The target is EthD, the ethyl tert-butyl ether degradation protein of Pontibacillus. The site addressed here combines a helical stretch with neighboring loop and strand residues, and an 86-residue minibinder lies against it with its second and fourth helices.

Target sequence: MAKILVMYPQPTDKQKFKDQHEEVHLPLVNSVEGVKDIVIHSVSQTVNVKEDVYLVVEIEFDNQEILQQALSSEQWQKVQADVDNLMEYLTEAPSMIITQ

Starting binder: SREERERLREAERLLEEMAEKVERGETGNDPFSRAVSVMDRMKSRELRALLIFIEDLHERYVKKPDPHPKIVFGLGVALAIVRLKL

Predicted structure:
């Protein structure tokens, strides 16, 4: 099992960020071949984290090879292009963690 | 080999082009998607050289006083792709 964790900083406009993320971005992520599950975590607080994290999104894949193929796919390129739209409501880039 | 050097230079150029287009306010991921296609054809030696290039380019953008979020993220994804192929 392998995961991508995307950590979003505090949006400048939470409602517009939420609308874009839920209505456009998540459907695009769900369309990526190999995505097994998506889990969304609203962040209540952080300890010993330098960045102010608003949202953590877990994207689950069966293994590292499938995750790698997903990141190289045309479907992921559409996800990445839509990150540009989300960034209209962010001051910093999202962070990404890739697990085993 | 000559082909390996040419592929490496092409991938490097495409990633720089992506950053330049973002700085100009241009949309689309065409140079990035083309770079990923070139990466798919690279052998380990080329990928290790490209990794060094991307790490350097990414670090330079991250260290700027006002780092461009789209460039930092795009180069971060490129790093992840190359690392996973190695």
């Amino acid at each position: 099992m392998a995961k991508i964790l995307v950590m979003y900083p505090q949006p400048t406009d939470k409602q517009k960020f939420k609308d874009q993320h839920e209505e456009v971005h998540l459907p695009l992520v769900n369309s990526v071949e190999g995505v097994k599950d998506i889990v969304i975590h609203s962040v209540s607080q952080t300890v010993n984290v330098k960045e102010d994290v608003y949202l953590v999104v877990e994207i689950e894949f069966d293994n590292q090879e499938i995750l790698q193929q997903a990141l190289s796919s045309e479907q992921w390129q559409k996800v990445q292009a839509d990150v540009d739209n989300l960034m209209e409501y962010l001051t910093e880039a999202p962070s990404m963690i890739i697990t085993q | 080999s000559r082909e390996e050097r040419e592929r490496l230079r092409e991938a490097e150029r495409l990633l720089e082009e992506m950053a330049e287009k973002v700085e100009r306010g241009e949309t689309g991921n065409d140079p990035f998607s083309r770079a990923v296609s070139v990466m798919d054809r690279m052998k380990s030696r080329e990928l290790r050289a490209l990794l060094i290039f991307i790490e350097d380019l990414h670090e330079r953008y991250v260290k700027k006083p006002d780092p461009h979020p789209k460039i930092v993220f795009g180069l971060g994804v490129a790093l992840a792709i190359v690392r996973l192929k190695l």

None of these binders has been made or assayed; all structures and binding effects are computed.

At the start, binder helix 2 sets N29, F32, S33 and V36 against the target segment from S72 to A81. Helix 4 runs from P69, beside the target's E92 and A93, to L84, beside its Q68 and I98. Each step makes one mutation in the working design, the best binder so far, and only a predicted improvement is carried forward.

The V77S variant is predicted to bind the target far less avidly than the starting design. Valine, midway along helix 4, rests against the target's Q80, whereas the serine variant cannot be placed reliably. Serine is smaller and polar, so a loss of nonpolar packing is a plausible cause.

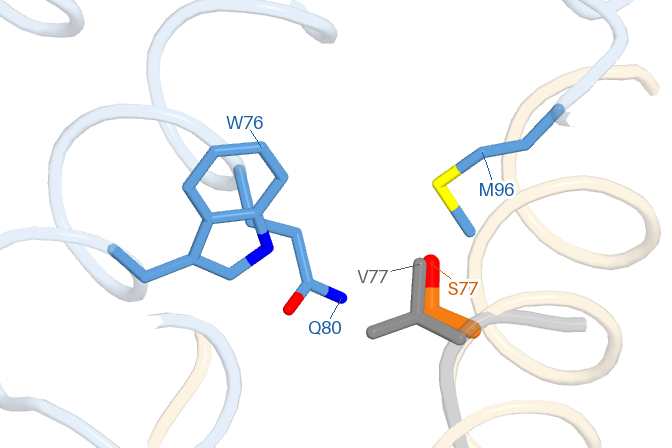
V77S is shown with the old side chain in gray, the new one in orange, and target residues W76, Q80 and M96 in blue. Each close-up shows one of several predicted models, with close polar atoms joined by dashes; the text counts only contacts that most of the models share.

In silico, P69Y should lower affinity sharply. The proline of helix 4 meets target loop residues E92 and A93, and with tyrosine no dependable binding mode emerges. A large, rigid ring may be hard to accommodate against this loop.

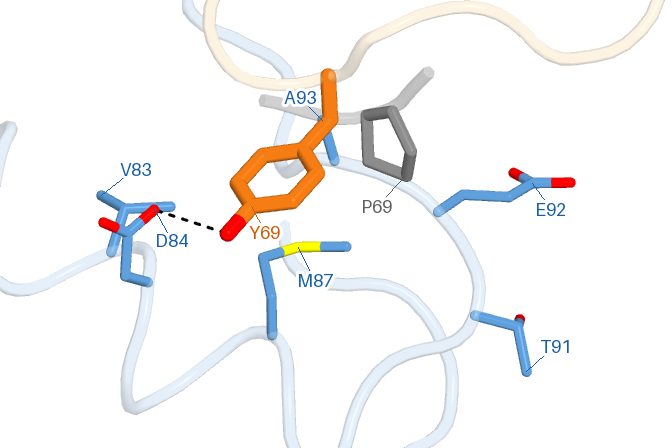
P69Y is shown near the target's M87, T91, E92 and A93.

With A19I, the interaction is predicted to be severely undermined. A19 lies in binder helix 1 and has no lasting contact with the target, yet the variant's position becomes uncertain. The contacts do not explain this, though the bulkier side chain might disturb the binder's own fold.

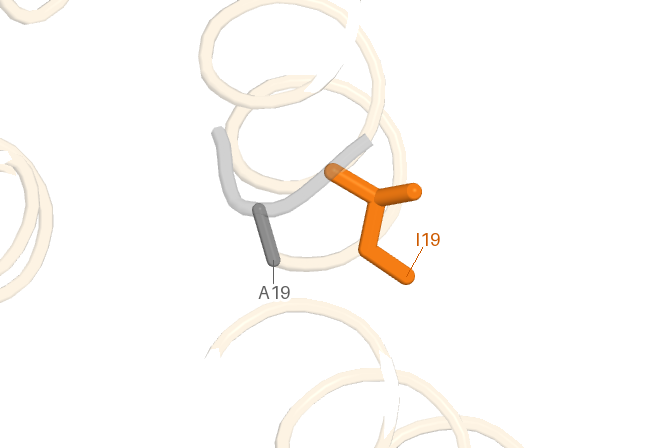
A19I is overlaid on the earlier pose, with no target residue close enough to draw.

With K70G, the binder is expected to grip the target less well. This helix 4 lysine lies against the target's D84 and M87, and the glycine variant has no well-defined placement. Glycine removes a positive charge beside an acidic residue and tends to loosen helices, and either effect could contribute.

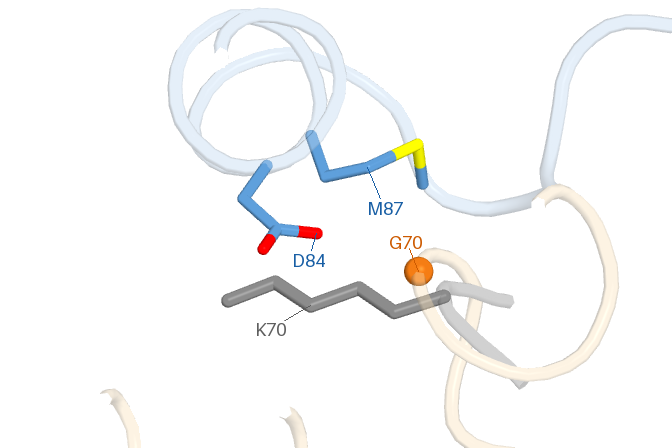
K70G is shown beside the target's D84 and M87.

The P69M variant is expected to bind about as well as the working design. Methionine keeps proline's contacts with target residues E92 and A93 and also reaches M87, L90 and T91. However, binder K70 loses the target's M87, and binder V72 loses its A93. The flexible chain apparently fits where tyrosine does not, but gains and losses seem to cancel, and proline stays.

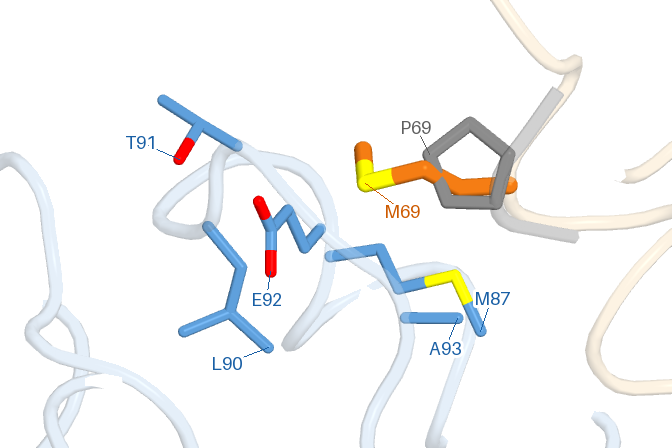
P69M is shown with the target's M87 and L90 through A93.

By computation, K70I should lower affinity. Lysine's packing on the target's D84 and M87 gives way to an unsettled complex. Since a substantial nonpolar side chain also falls short, lysine probably offers more than bulk.

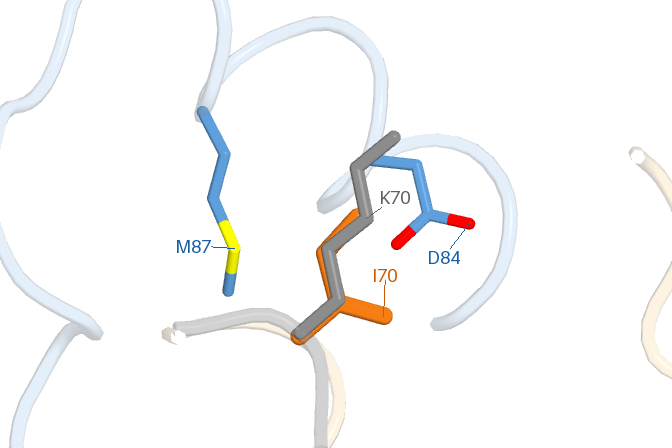
K70I is overlaid on the earlier pose beside the target's D84 and M87.

Owing to D40N, the modelled interaction is reinforced. Aspartate in helix 2 only grazes the target's S72, whereas asparagine hydrogen-bonds to its backbone, and binder L84 gains contact with target Q64. An amide can donate a hydrogen bond to a backbone carbonyl, as a carboxylate cannot, which probably accounts for the gain. D40N enters the working design.

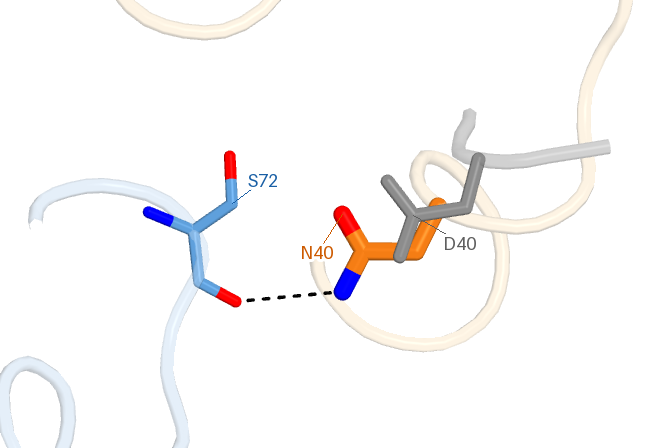
D40N is shown next to the target's S72.

With K85Y, the predicted grip is far worse. This lysine near the end of helix 4 merely brushes the target's Q68 and S72, yet tyrosine leaves the binder without a convincing placement. Such light contacts explain little, and the lost positive charge is one possible cause.

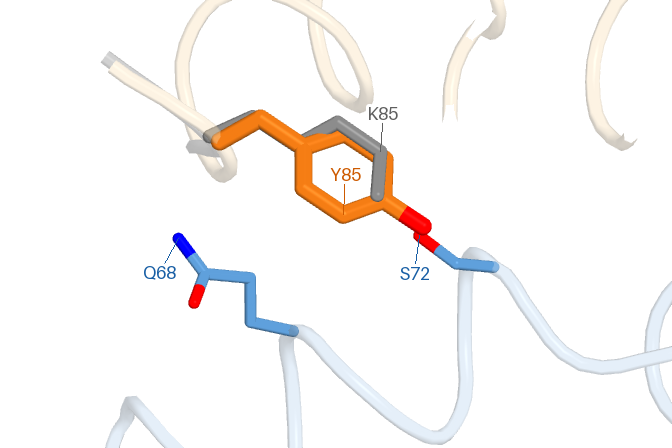
K85Y is overlaid on the earlier pose near the target's Q68 and S72.

The T27D variant is predicted to bind more avidly than the working design. Threonine, in a binder loop, has no steady partner on the target, and aspartate brings a negative charge close to the target's D84, ordinarily a repulsive arrangement. Binder N29, however, gains a hydrogen bond to that same D84. The benefit may therefore be indirect, perhaps through the positioning of the start of helix 2. T27D is kept.

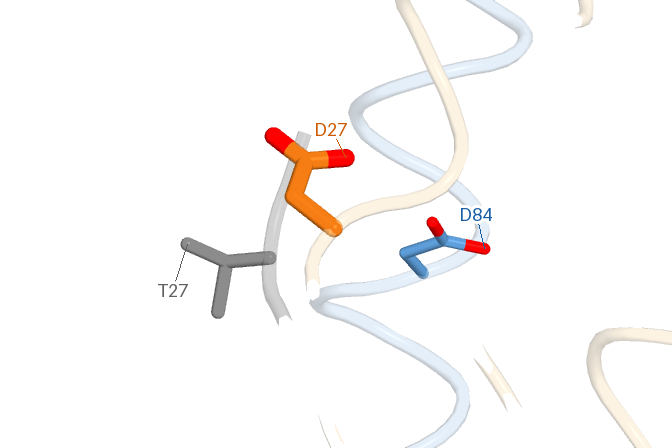
T27D is shown near the target's D84.

In silico, the reversal N40D should lower affinity greatly. The hydrogen bond to the backbone of target S72 disappears, leaving only a glancing contact. This supports the value of the amide, now in a binder that carries D27, and asparagine stays.

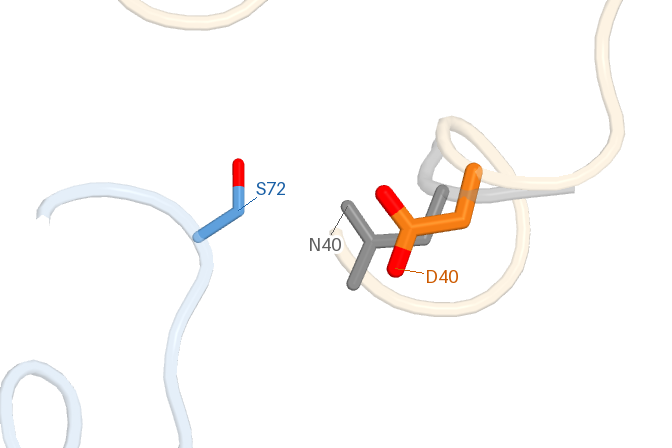
N40D is shown next to the target's S72.

Due to V36I, the computed interaction is undermined. Valine in helix 2 touches the target's S72 and Q77, but isoleucine keeps only S72. On helix 4, V72 parts from target A93 and L84 from target Q64, suggesting that one added carbon shifts how the whole binder sits.

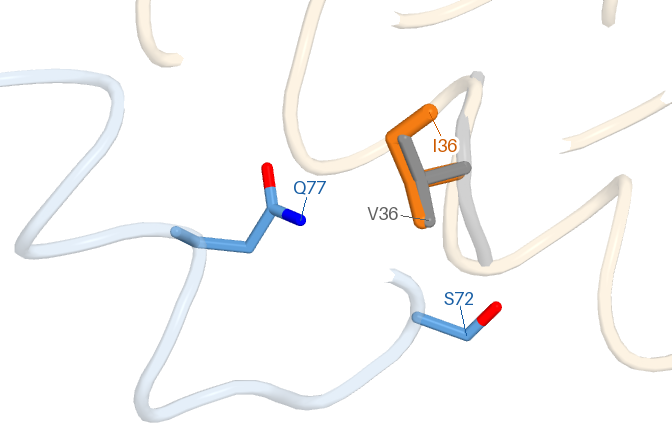
V36I is shown with the target's S72 and Q77.

With K85E, the binder is expected to grip much less well. Lysine by now rests on the target's Q68, as does glutamate, but a salt bridge between binder K70 and target E88 is lost. Together with the tyrosine result, this suggests that positive charge at position 85 helps, perhaps because the target is acidic overall.

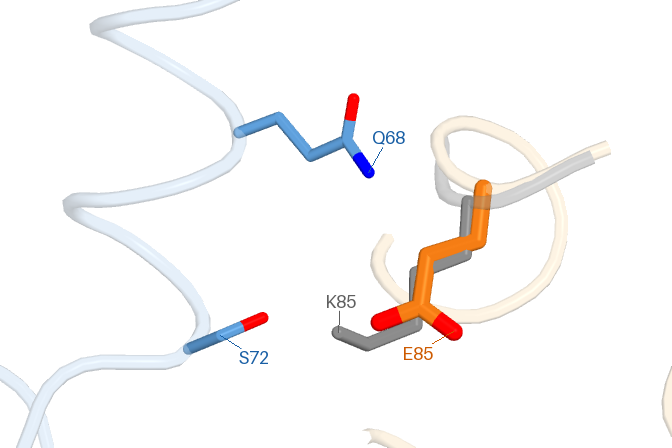
K85E is shown near the target's Q68 and S72.

The F73W variant is expected to bind more tightly than the working design. Phenylalanine in helix 4 nestles among the target's Q80, V83, M87 and P94. Tryptophan retains the nonpolar partners, extends to target M96 and hydrogen-bonds to Q80. Its larger ring and NH group appear well matched to a hydrophobic patch with a polar edge. F73W is carried forward.

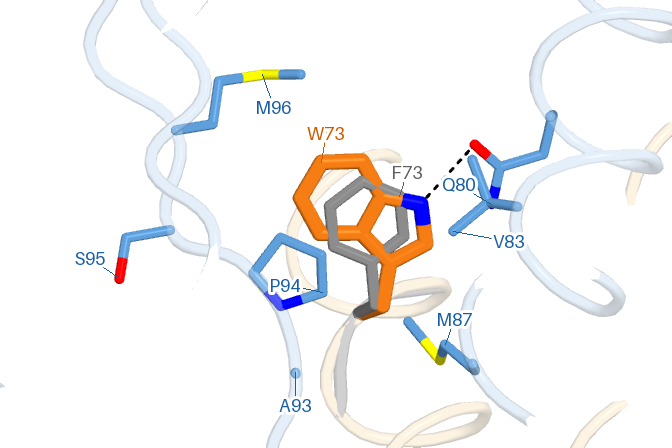
F73W is shown among the target's Q80, V83, M87, P94 and M96.

In the model, V36T should lower affinity. Threonine keeps valine's contact with target S72 but loses Q77, and binder S33 loses its hydrogen bond to Q77 as well. Threonine nearly matches valine in shape and isoleucine shares its nonpolar character, so the position seems to need both properties.

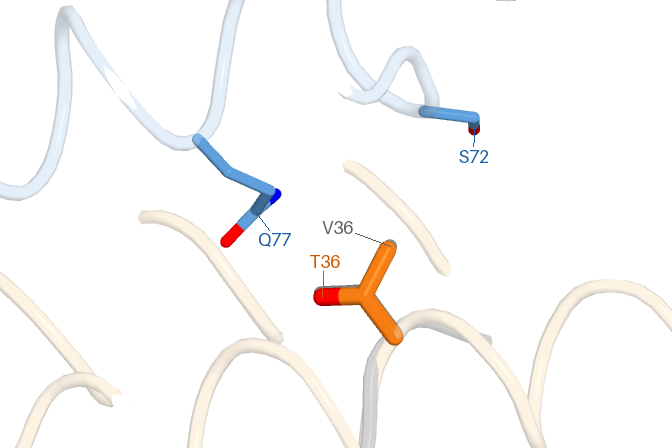
V36T is shown with the target's S72 and Q77.

As a result of K70F, the predicted interaction is weakened. Phenylalanine lies against the target's D84 and M87 just as lysine does. With those partners preserved, the likeliest deficit is positive charge, which glycine and isoleucine also lack.

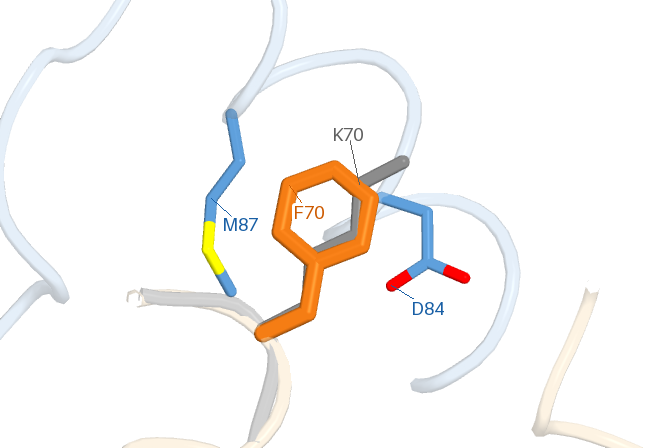
K70F is shown beside the target's D84 and M87.

With L84F, the modelled grip is far worse. Leucine, late in helix 4, fits among the target's Q64, L67, Q68 and I98. Phenylalanine touches all of these and L71 too, while binder K85 loses target Q68. The ring may wedge this end of the interface apart even as it reaches more neighbors.

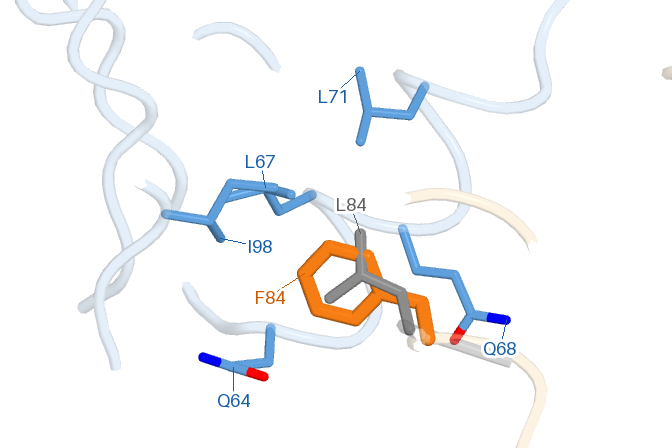
L84F is shown among the target's Q64, L67, Q68, L71 and I98.

The W73H variant is predicted to bind far less avidly than the working design. Tryptophan bonds to the target's Q80 and covers V83, M87, P94 and M96, whereas histidine yields no trustworthy complex. Histidine can also donate a hydrogen bond, so the broad nonpolar surface of tryptophan or phenylalanine appears to be the main requirement.

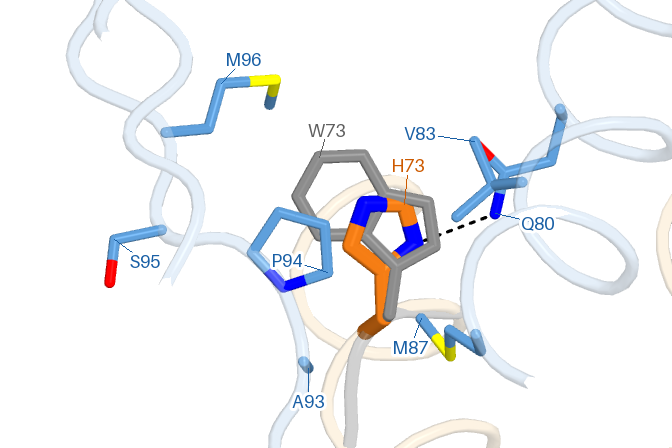
W73H is shown among the target's Q80, V83, M87, P94 and M96.

The best design of the series carries T27D/D40N/F73W. It is predicted to bind far better than the start, and its interface is modelled with confidence.

Final binder: SREERERLREAERLLEEMAEKVERGEDGNDPFSRAVSVMNRMKSRELRALLIFIEDLHERYVKKPDPHPKIVWGLGVALAIVRLKL

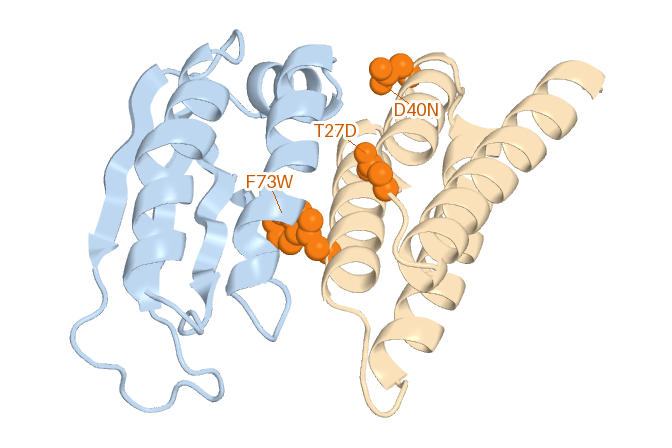
The final complex is shown with the target in pale blue, the binder in pale orange, and the side chains of T27D/D40N/F73W as orange spheres.

Against this target, the predictions favor a large aromatic residue at binder position 73, with tryptophan the best of those tried, covering the target's V83, M87, P94 and M96 while bonding to Q80. Elsewhere on helix 4 they favor valine at 77, leucine at 84, proline or methionine at 69, and lysines at 70 and 85. On helix 2 they favor valine at 36 and hydrogen bonds from N29, S33 and N40 to the target's D84, Q77 and S72 backbone, respectively. Aspartate is preferred at binder position 27 despite the like charge nearby.

They disfavor aromatic rings at binder positions 69 and 84, loss of either lysine, a carboxylate at 40, a larger or polar residue at 36, and smaller, more polar residues at 73 and 77. Added bulk at binder position 19 is also best avoided, even though it lies away from the interface.